The surface this binder covers is the edge of a β-sheet, a helix beside it, and a neighbouring stretch of helix and loop on an alpha/beta hydrolase from Chromobacterium sphagni. The binder is a 63-residue minibinder. Every structure and binding outcome here is a computed prediction, untested by experiment.

Target sequence: MAQWLEALDLRGFELFAHSMGGSVAIELATLLSDRIRHLVLAEPNLDNGGGTYSRALAAWSEADYIARGHRETIQAFGVDSPNWAGSMAVASPLAVHRAAKGLIQGSSISWREQLLALTMPRCIIFGENSLPDPDTEWLPRHGIATRIVANAGHSLLWDNPAGLAAAIAGALA

Starting binder sequence: LGSEHEVVIRPSRPYGYIMTLDGKVLGRFKRETNKPSDVAEKILKLLEENRDKIPDDSTIIIL

Co-folded model of the target and the binder:
Amino acid sequence: MAQWLEALDLRGFELFAHSMGGSVAIELATLLSDRIRHLVLAEPNLDNGGGTYSRALAAWSEADYIARGHRETIQAFGVDSPNWAGSMAVASPLAVHRAAKGLIQGSSISWREQLLALTMPRCIIFGENSLPDPDTEWLPRHGIATRIVANAGHSLLWDNPAGLAAAIAGALA
Amino acid sequence: LGSEHEVVIRPSRPYGYIMTLDGKVLGRFKRETNKPSDVAEKILKLLEENRDKIPDDSTIIIL
């Protein structure tokens, strides 16, 4: 049975990413194009200029971020986003700050534009608590499926892992 | 068909890592810049270098 599936040429990478990883995944999918079977992104960064988190991080100089900013940012966002704060607490301050600056700089062709230009099946997953988001209507109008994970904010992996797994499975079907 | 190979990319260190779900490190890359295009190219290179360990139908997870 498995050899018959290989004869049908069903092979290819499945690519999943979350948040800042979403822009990396879009770039990787552009490079691997015909070798990606599905691209599934949970709350990705699509537009240049960054989002709330990346702008807050990048507002610090690199030196100040390492010395103080990492701790202060975790404290400031940790009240409403404790799972995100936990992830940040184990991350390198240098790596976090440079990632935020990269998202703000963006790409000459935006990740939104790159996402539209891809040809494989694509699905963007939102946490319910991140809504409303205009992209829940805009993306399907442009041929890109969307799904919502109940009882979850931006930190979907932590907030509702079973719901996220179901959304990914649905996107891969 | 079998079980899918799942590969996780963790960019949170001075080095980014590519690893199996059970924690076996398959490779790493130095994060001198965090431009997503540069990171994607380094990931592609690691995937190519590790083709024997990362089949073409693997699930790639970027966190």

At the start, binder Ser58, Ile60 and Ile62 form backbone hydrogen bonds with target Glu14, Phe16 and His18. The binder's helix, from Pro36 to Leu44, lies against target Val24, Glu27, Leu28, Leu31 and Leu32, while its loops reach target Ala91, Ser92 and Arg98. Each candidate makes one swap in the current lead, the best binder so far, and is compared with it.

Problem: Is the R31A candidate predicted to strengthen or weaken binding to the target?

Solution: Neither; predicted binding stays about the same. Binder Arg31, in a loop, only grazes target Ala95, Arg98 and Ala99, and alanine keeps a faint contact with Ala95. The long side chain seems to add little in this setting. The starting design remains the current lead.

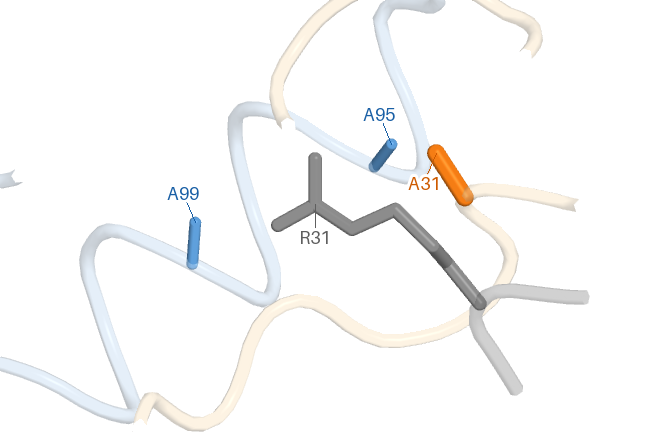
R31A, with the old side chain in gray, the new one in orange, and target Ala95 and Ala99 in blue. These views use one predicted model apiece and draw its polar contacts as dashes; the text goes by what most predictions agree on, which may be fewer bonds.

Problem: Is the target expected to be bound less tightly after L44F?

Solution: No, about equally tightly in the model. Leucine and phenylalanine at this helix position both rest on target Leu31 and Leu32, so the ring apparently does the same hydrophobic job. Target Arg35 gains a salt bridge with binder Glu48, but also a like-charged neighbour in binder Arg51. Leucine stays.

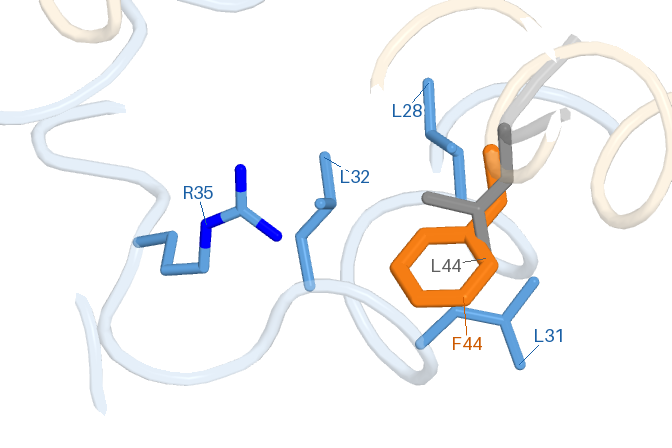
L44F beside target Leu28, Leu31, Leu32 and Arg35.

Problem: Characterise the predicted binding outcome of I62V.

Solution: Impaired binding is predicted. From the binder's pairing strand, Ile62 fits against target Leu15, Ala17, Gly21, Val24 and Ala25. Valine, one carbon smaller, retains only Gly21 and Val24 of these, and keeps the backbone hydrogen bond to target Phe16 while losing the one to His18. Filling this space between sheet and helix probably helps seat the strand. Isoleucine is retained.

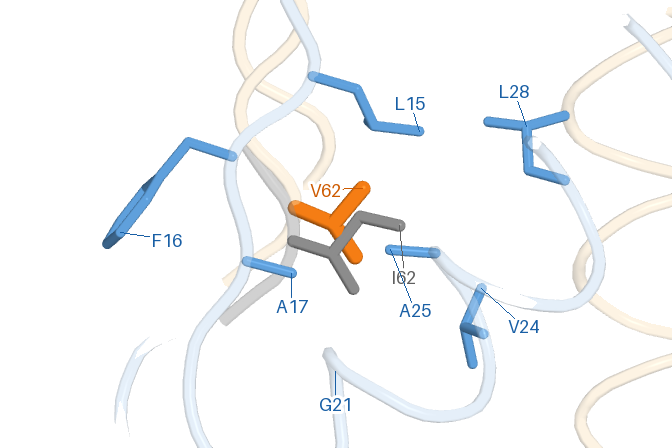
I62V among target Leu15, Phe16, Ala17, Gly21, Val24 and Ala25.

Problem: What is the computed verdict on N34F: a help, a hindrance, or neither for binding?

Solution: Neither, really. Binder Asn34, in a loop, leans on target Arg98, and phenylalanine extends the contact to Ala95 and Ala99. Meanwhile the backbone hydrogen bond between binder Ser12 and target Ser92 disappears. Covering more surface brings no net predicted gain, and the swap is set aside.

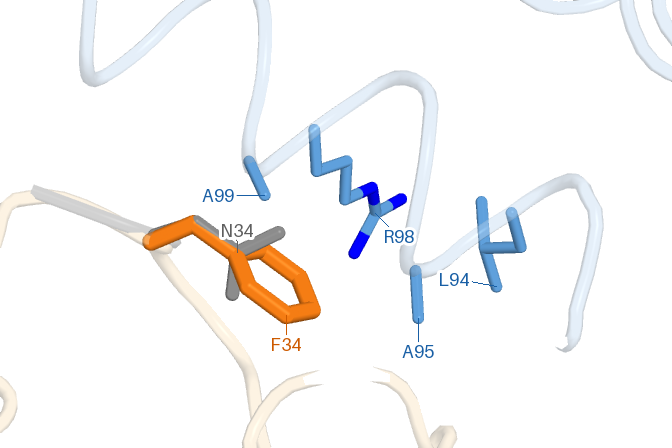
N34F near target Leu94, Ala95, Arg98 and Ala99.

Problem: Following L1K, how does the binder compare with the current lead?

Solution: It is predicted to bind worse. Neither leucine nor lysine at the binder's N-terminus holds a steady contact with the target. Binder Arg51 comes close to target Arg35, a possible repulsion, but that also occurs with L44F at no net cost. The contacts leave the cause unclear, and Leu1 stays.

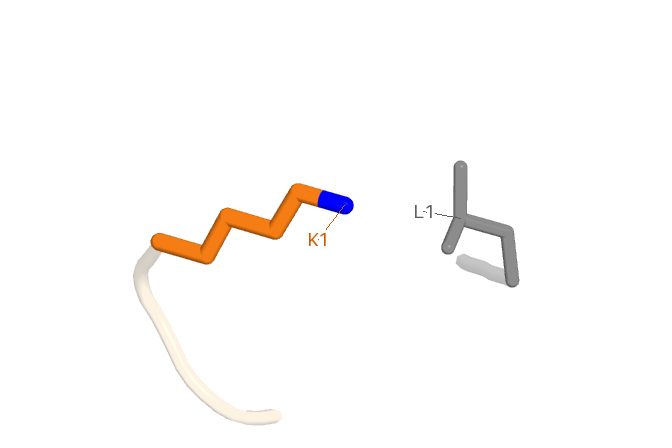
L1K, with the old binder laid onto the new pose and no target residue close enough to draw.

Problem: Does E6N disrupt the binder's modelled association with the target?

Solution: No, association is predicted to improve. Position 6 lies in the binder's first strand, where neither glutamate nor asparagine steadily touches the target. Removing a negative charge might affect the binder's own fold or its overall electrostatics, but no contact accounts for the gain. The E6N candidate becomes the current lead.

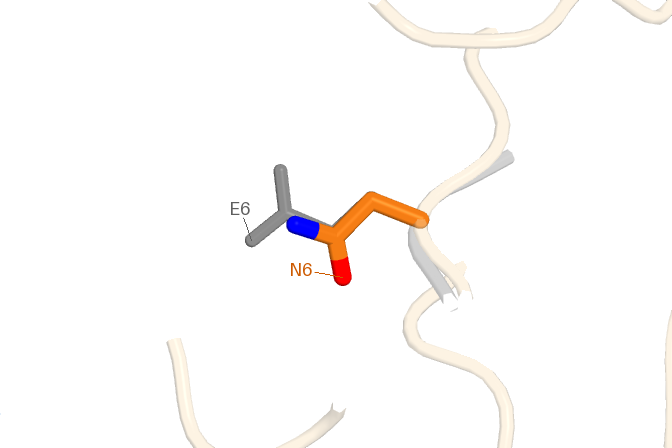
E6N, with no target residue near enough to be shown.

Problem: Is S58T predicted to strengthen or weaken binding?

Solution: It is predicted to weaken it. Just before the binder's pairing strand, threonine keeps serine's contact with target Phe13 and backbone hydrogen bond with Glu14. The losses lie elsewhere: binder Ser12, Arg31 and Asp56 give up, respectively, a hydrogen bond with target Ser92, packing against Ala95 and a salt bridge with Arg35. The branched side chain may shift how the binder sits. Serine is kept.

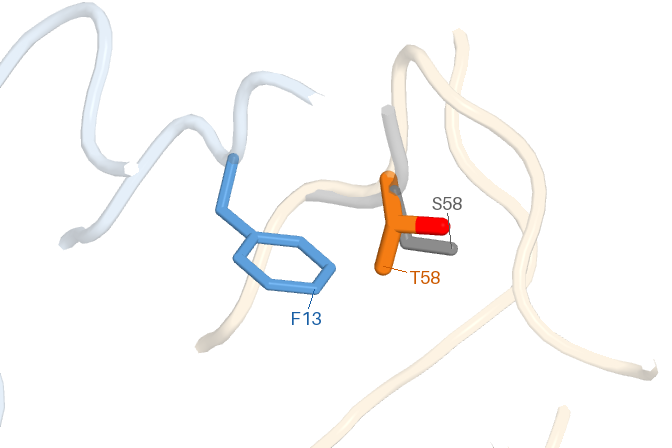
S58T next to target Phe13.

Problem: Will the target be bound less tightly after E32L?

Solution: Yes, less tightly, according to the prediction. This binder loop residue hydrogen-bonds to target Arg98 through its backbone, and leucine preserves that bond, although binder Ser12 loses its link to target Ser92. Glutamate's negative charge may suit the neighbourhood of an arginine better than a hydrocarbon does, but no salt bridge is seen to support this. The current lead stands.

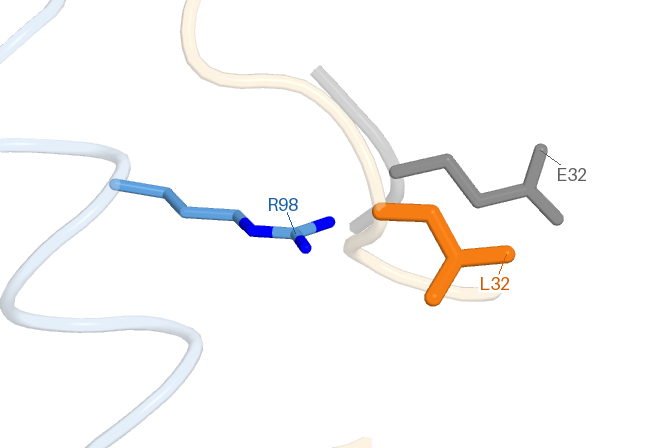
E32L alongside target Arg98.

Problem: Characterise the computed effect of S12P on binding.

Solution: Predicted binding is severely impaired. Binder Ser12 makes a backbone hydrogen bond with target Ser92, whereas proline merely brushes Ala91, Ala95 and Val96. Binder Arg31 and Asp56 also lose contacts, with target Ala95 and Gly12 respectively. Since other candidates lose the Ser92 bond without harm, the likelier cause is that proline, with its rigid ring and missing amide hydrogen, distorts the loop. The swap is dropped.

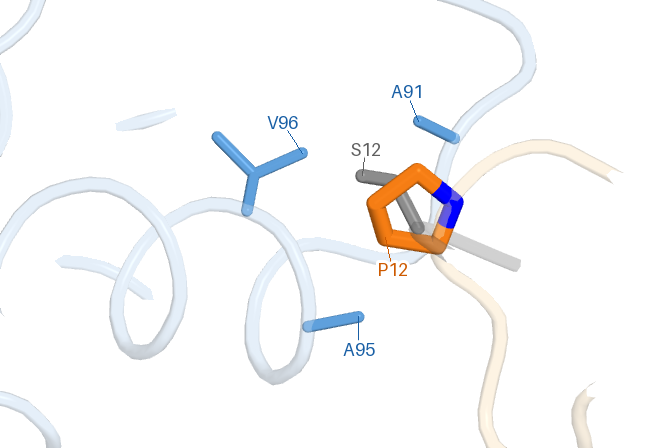
S12P facing target Ala91, Ala95 and Val96.

Problem: Is R13K a help, a hindrance, or neither for predicted binding?

Solution: Neither. In the same binder loop, Arg13 lies against target Val90, while lysine hydrogen-bonds to that residue's backbone. One long, positive side chain seems able to stand in for the other. The current lead keeps arginine.

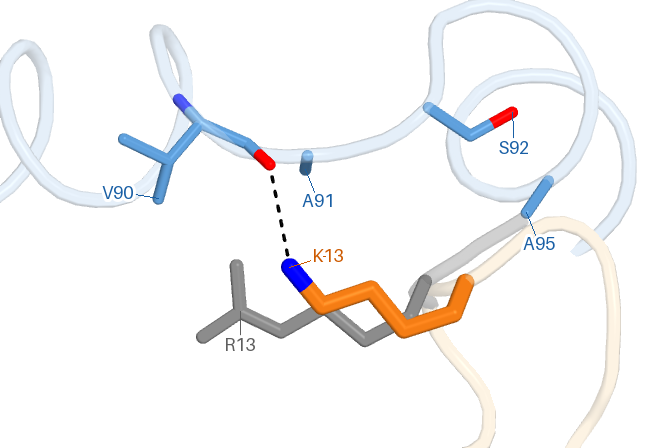
R13K with target Val90, Ala91, Ser92 and Ala95.

Problem: Following P36L, how does binding compare with that of the current lead?

Solution: The candidate is predicted to bind far better. In the binder's helix, Pro36 touches target Ser23, Val24 and Trp111; leucine keeps Val24 and Trp111 and trades polar Ser23 for Leu103. An aliphatic side chain with more reach plausibly suits this hydrophobic patch, and removing proline may also free the backbone.

Farther away, binder Arg13 gains hydrogen bonds to the backbone of target Ala89 and Val90 and settles against Pro93, while binder Ser12, Asn34 and Ser37 lose contacts. P36L joins E6N in the current lead.

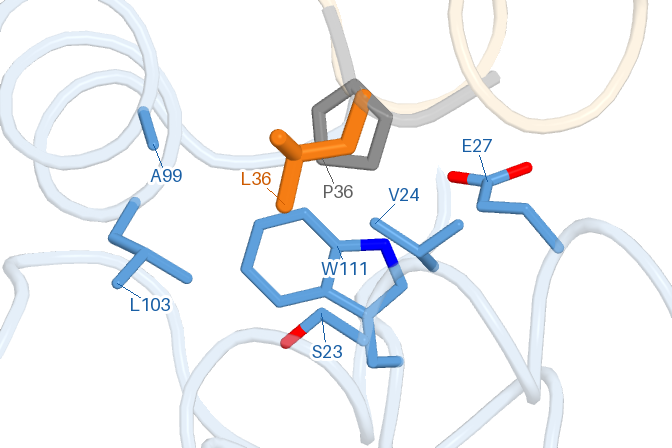
P36L amid target Ser23, Val24, Leu103 and Trp111.

Problem: Does S37L disrupt association with the target?

Solution: No, predicted association is essentially unaffected. Binder Ser37, in the helix, scarcely reaches target Glu27, while leucine lies against both Glu27 and Leu31. The added contact yields no clear benefit, so the swap is not carried forward.

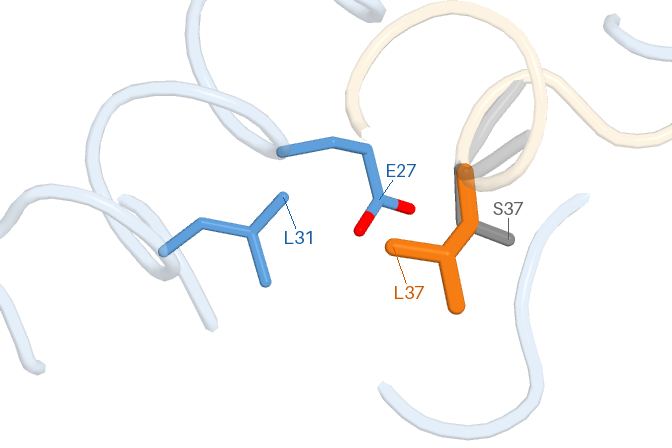
S37L beside target Glu27 and Leu31.

Problem: With E6N and P36L in place, is R31A predicted to strengthen or weaken binding?

Solution: It is predicted to strengthen it. Binder Arg31 now presses against target Ala95, Arg98 and Ala99. Alanine keeps the Ala95 contact and the backbone hydrogen bond to Arg98. Binder Leu1, Pro11 and Tyr17 gain contacts with target Phe16, Val96 and Ala95 respectively, though binder Asn34 leaves target Gln105.

Removing a bulky positive group near target Arg98 may let the surfaces settle closer. The same swap is neutral in the starting design, so its value appears to depend on the rest of the binder. R31A enters the current lead.

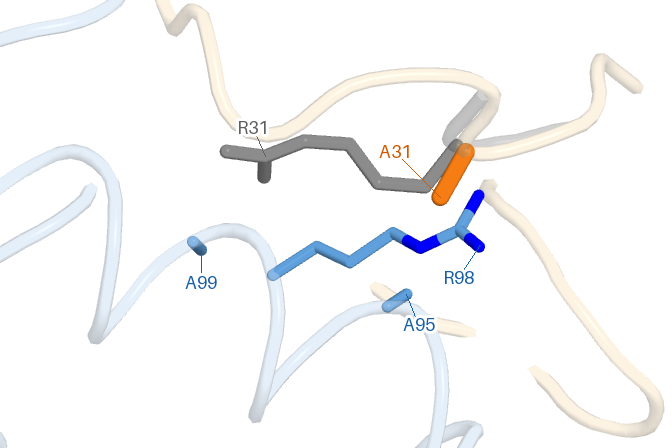
R31A against target Ala95, Arg98 and Ala99.

Problem: Is the target expected to be held less tightly after R51E?

Solution: Yes, much less tightly in the model. Binder Arg51, in the helix, sits near the like charge of target Arg11, yet glutamate forms no salt bridge or other steady contact there. Binder Pro11 also parts from target Ala91 and Val96, and binder Arg13 loses its hydrogen bond to target Ala89. Local charge does not explain the result; arginine may support the binder's own structure, and it stays.

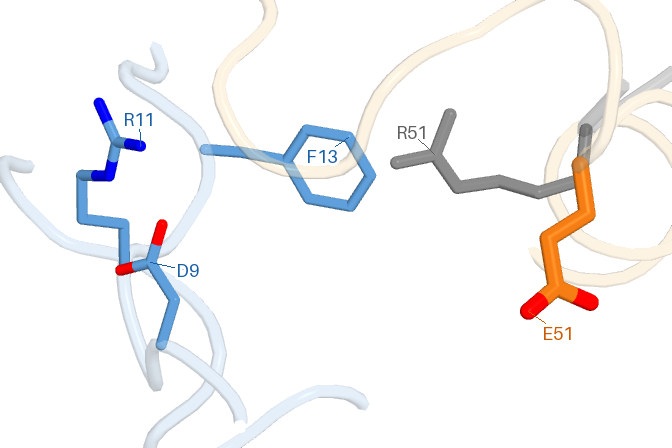
R51E near target Asp9, Arg11 and Phe13.

Problem: Characterise the modelled binding outcome of T33E.

Solution: Predicted binding is about unchanged. Threonine and glutamate at this binder loop position both make only glancing contact with target Arg98. The new negative charge forms no salt bridge, and the current lead is retained.

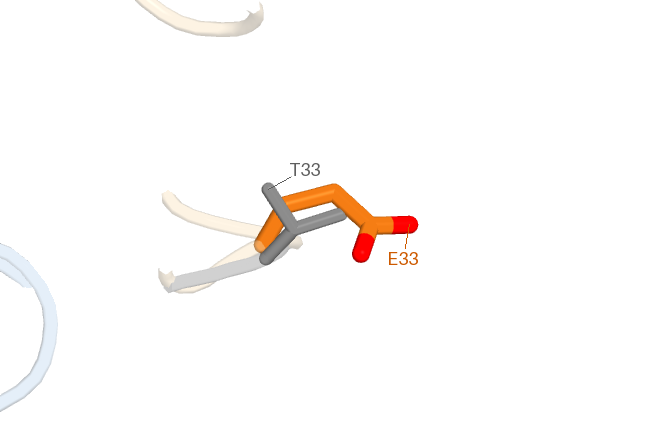
T33E, with no target residue within drawing distance.

Problem: What is the verdict on L36W: a help, a hindrance, or neither?

Solution: A hindrance to predicted binding. Binder Leu36 nestles among target Val24, Ala99, Gly102, Leu103 and Trp111. Tryptophan keeps them all, adding Met20 and a hydrogen bond to the Gly102 backbone. However, binder Pro11 loses target Val96 and binder Asn34 loses target Lys101, suggesting that the large ring is accommodated at the expense of the loops. Leucine stays.

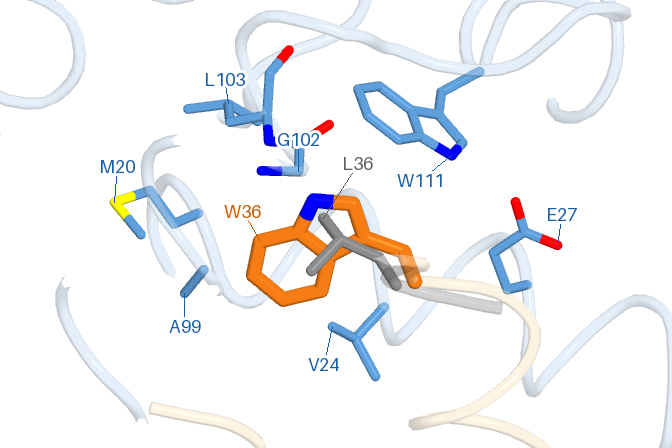
L36W surrounded by target Met20, Val24, Ala99, Gly102, Leu103 and Trp111.

Problem: Following L36V, how does the binder compare with the current lead?

Solution: It is predicted to bind comparably. Valine retains target Val24, Gly102 and Trp111, gives up Ala99 and Leu103, and picks up Ser23. Binder Asn34 adds a backbone hydrogen bond with target Gly102. Reaching Leu103 therefore seems dispensable, and a moderately sized aliphatic residue in place of proline may be what matters. The current lead keeps leucine.

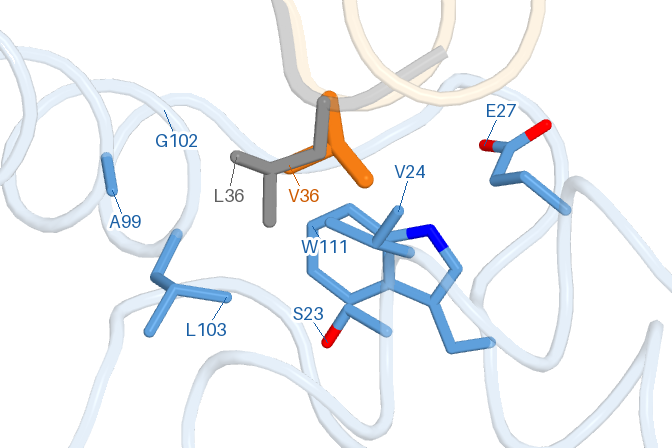
L36V among target Ser23, Val24, Ala99, Gly102, Leu103 and Trp111.

Problem: Does P14L disrupt the binder's association with the target?

Solution: Yes, predicted association is badly disrupted. The backbone of binder Pro14 hydrogen-bonds to target Ser92, whereas leucine only skims Ser92, Leu94 and Ala95. Binder Pro11 comes away from target Ala91 and Val96, and binder Leu1 from target Phe16. Proline probably holds this loop in a shape that fits the target, and it is kept.

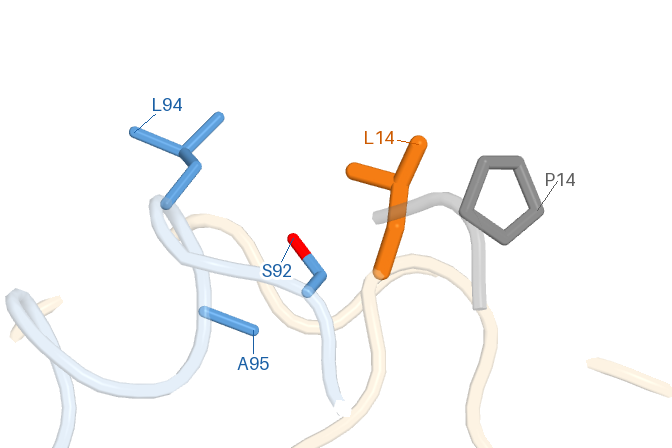
P14L near target Ser92, Leu94 and Ala95, with the old binder laid onto the new pose.

The best design overall carries E6N, R31A and P36L. It is predicted to bind far better than the starting design, and its interface is modelled with confidence.

Final binder sequence: LGSEHNVVIRPSRPYGYIMTLDGKVLGRFKAETNKLSDVAEKILKLLEENRDKIPDDSTIIIL

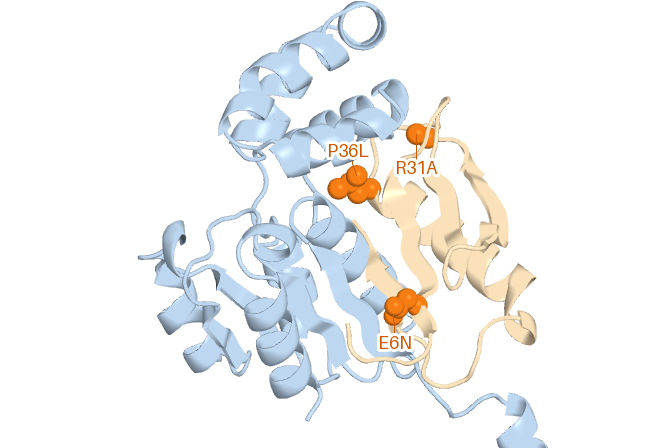
The whole final complex, with the target in pale blue, the binder in pale orange and the side chains changed by E6N, R31A and P36L as orange spheres.

The predictions favor a binder that pairs a strand with the target's sheet edge from Glu14 to His18 and covers the adjoining hydrophobic surface. Binder Ile60 and Ile62 do both, with isoleucine preferred to valine at 62. On the binder's helix, Val39, Ala40, Ile43 and Leu44 supply nonpolar contacts, and position 36 does best with leucine or valine against target Val24 and Trp111.

Along target Ala89 to Arg98, the predictions favor binder loops that keep their backbone hydrogen bonds, with serine at 12, arginine or lysine at 13, proline at 14, glutamate at 32 and, once the other retained swaps are present, a small alanine at 31. Away from the interface, they prefer asparagine to glutamate at binder position 6.

The binder choices they disfavor are proline at 12 or 36, tryptophan at 36, leucine at 14 or 32, threonine at 58, lysine at 1 and charge reversal at 51. Extra hydrophobic bulk at 34, 37 or 44 is tolerated but brings no predicted gain.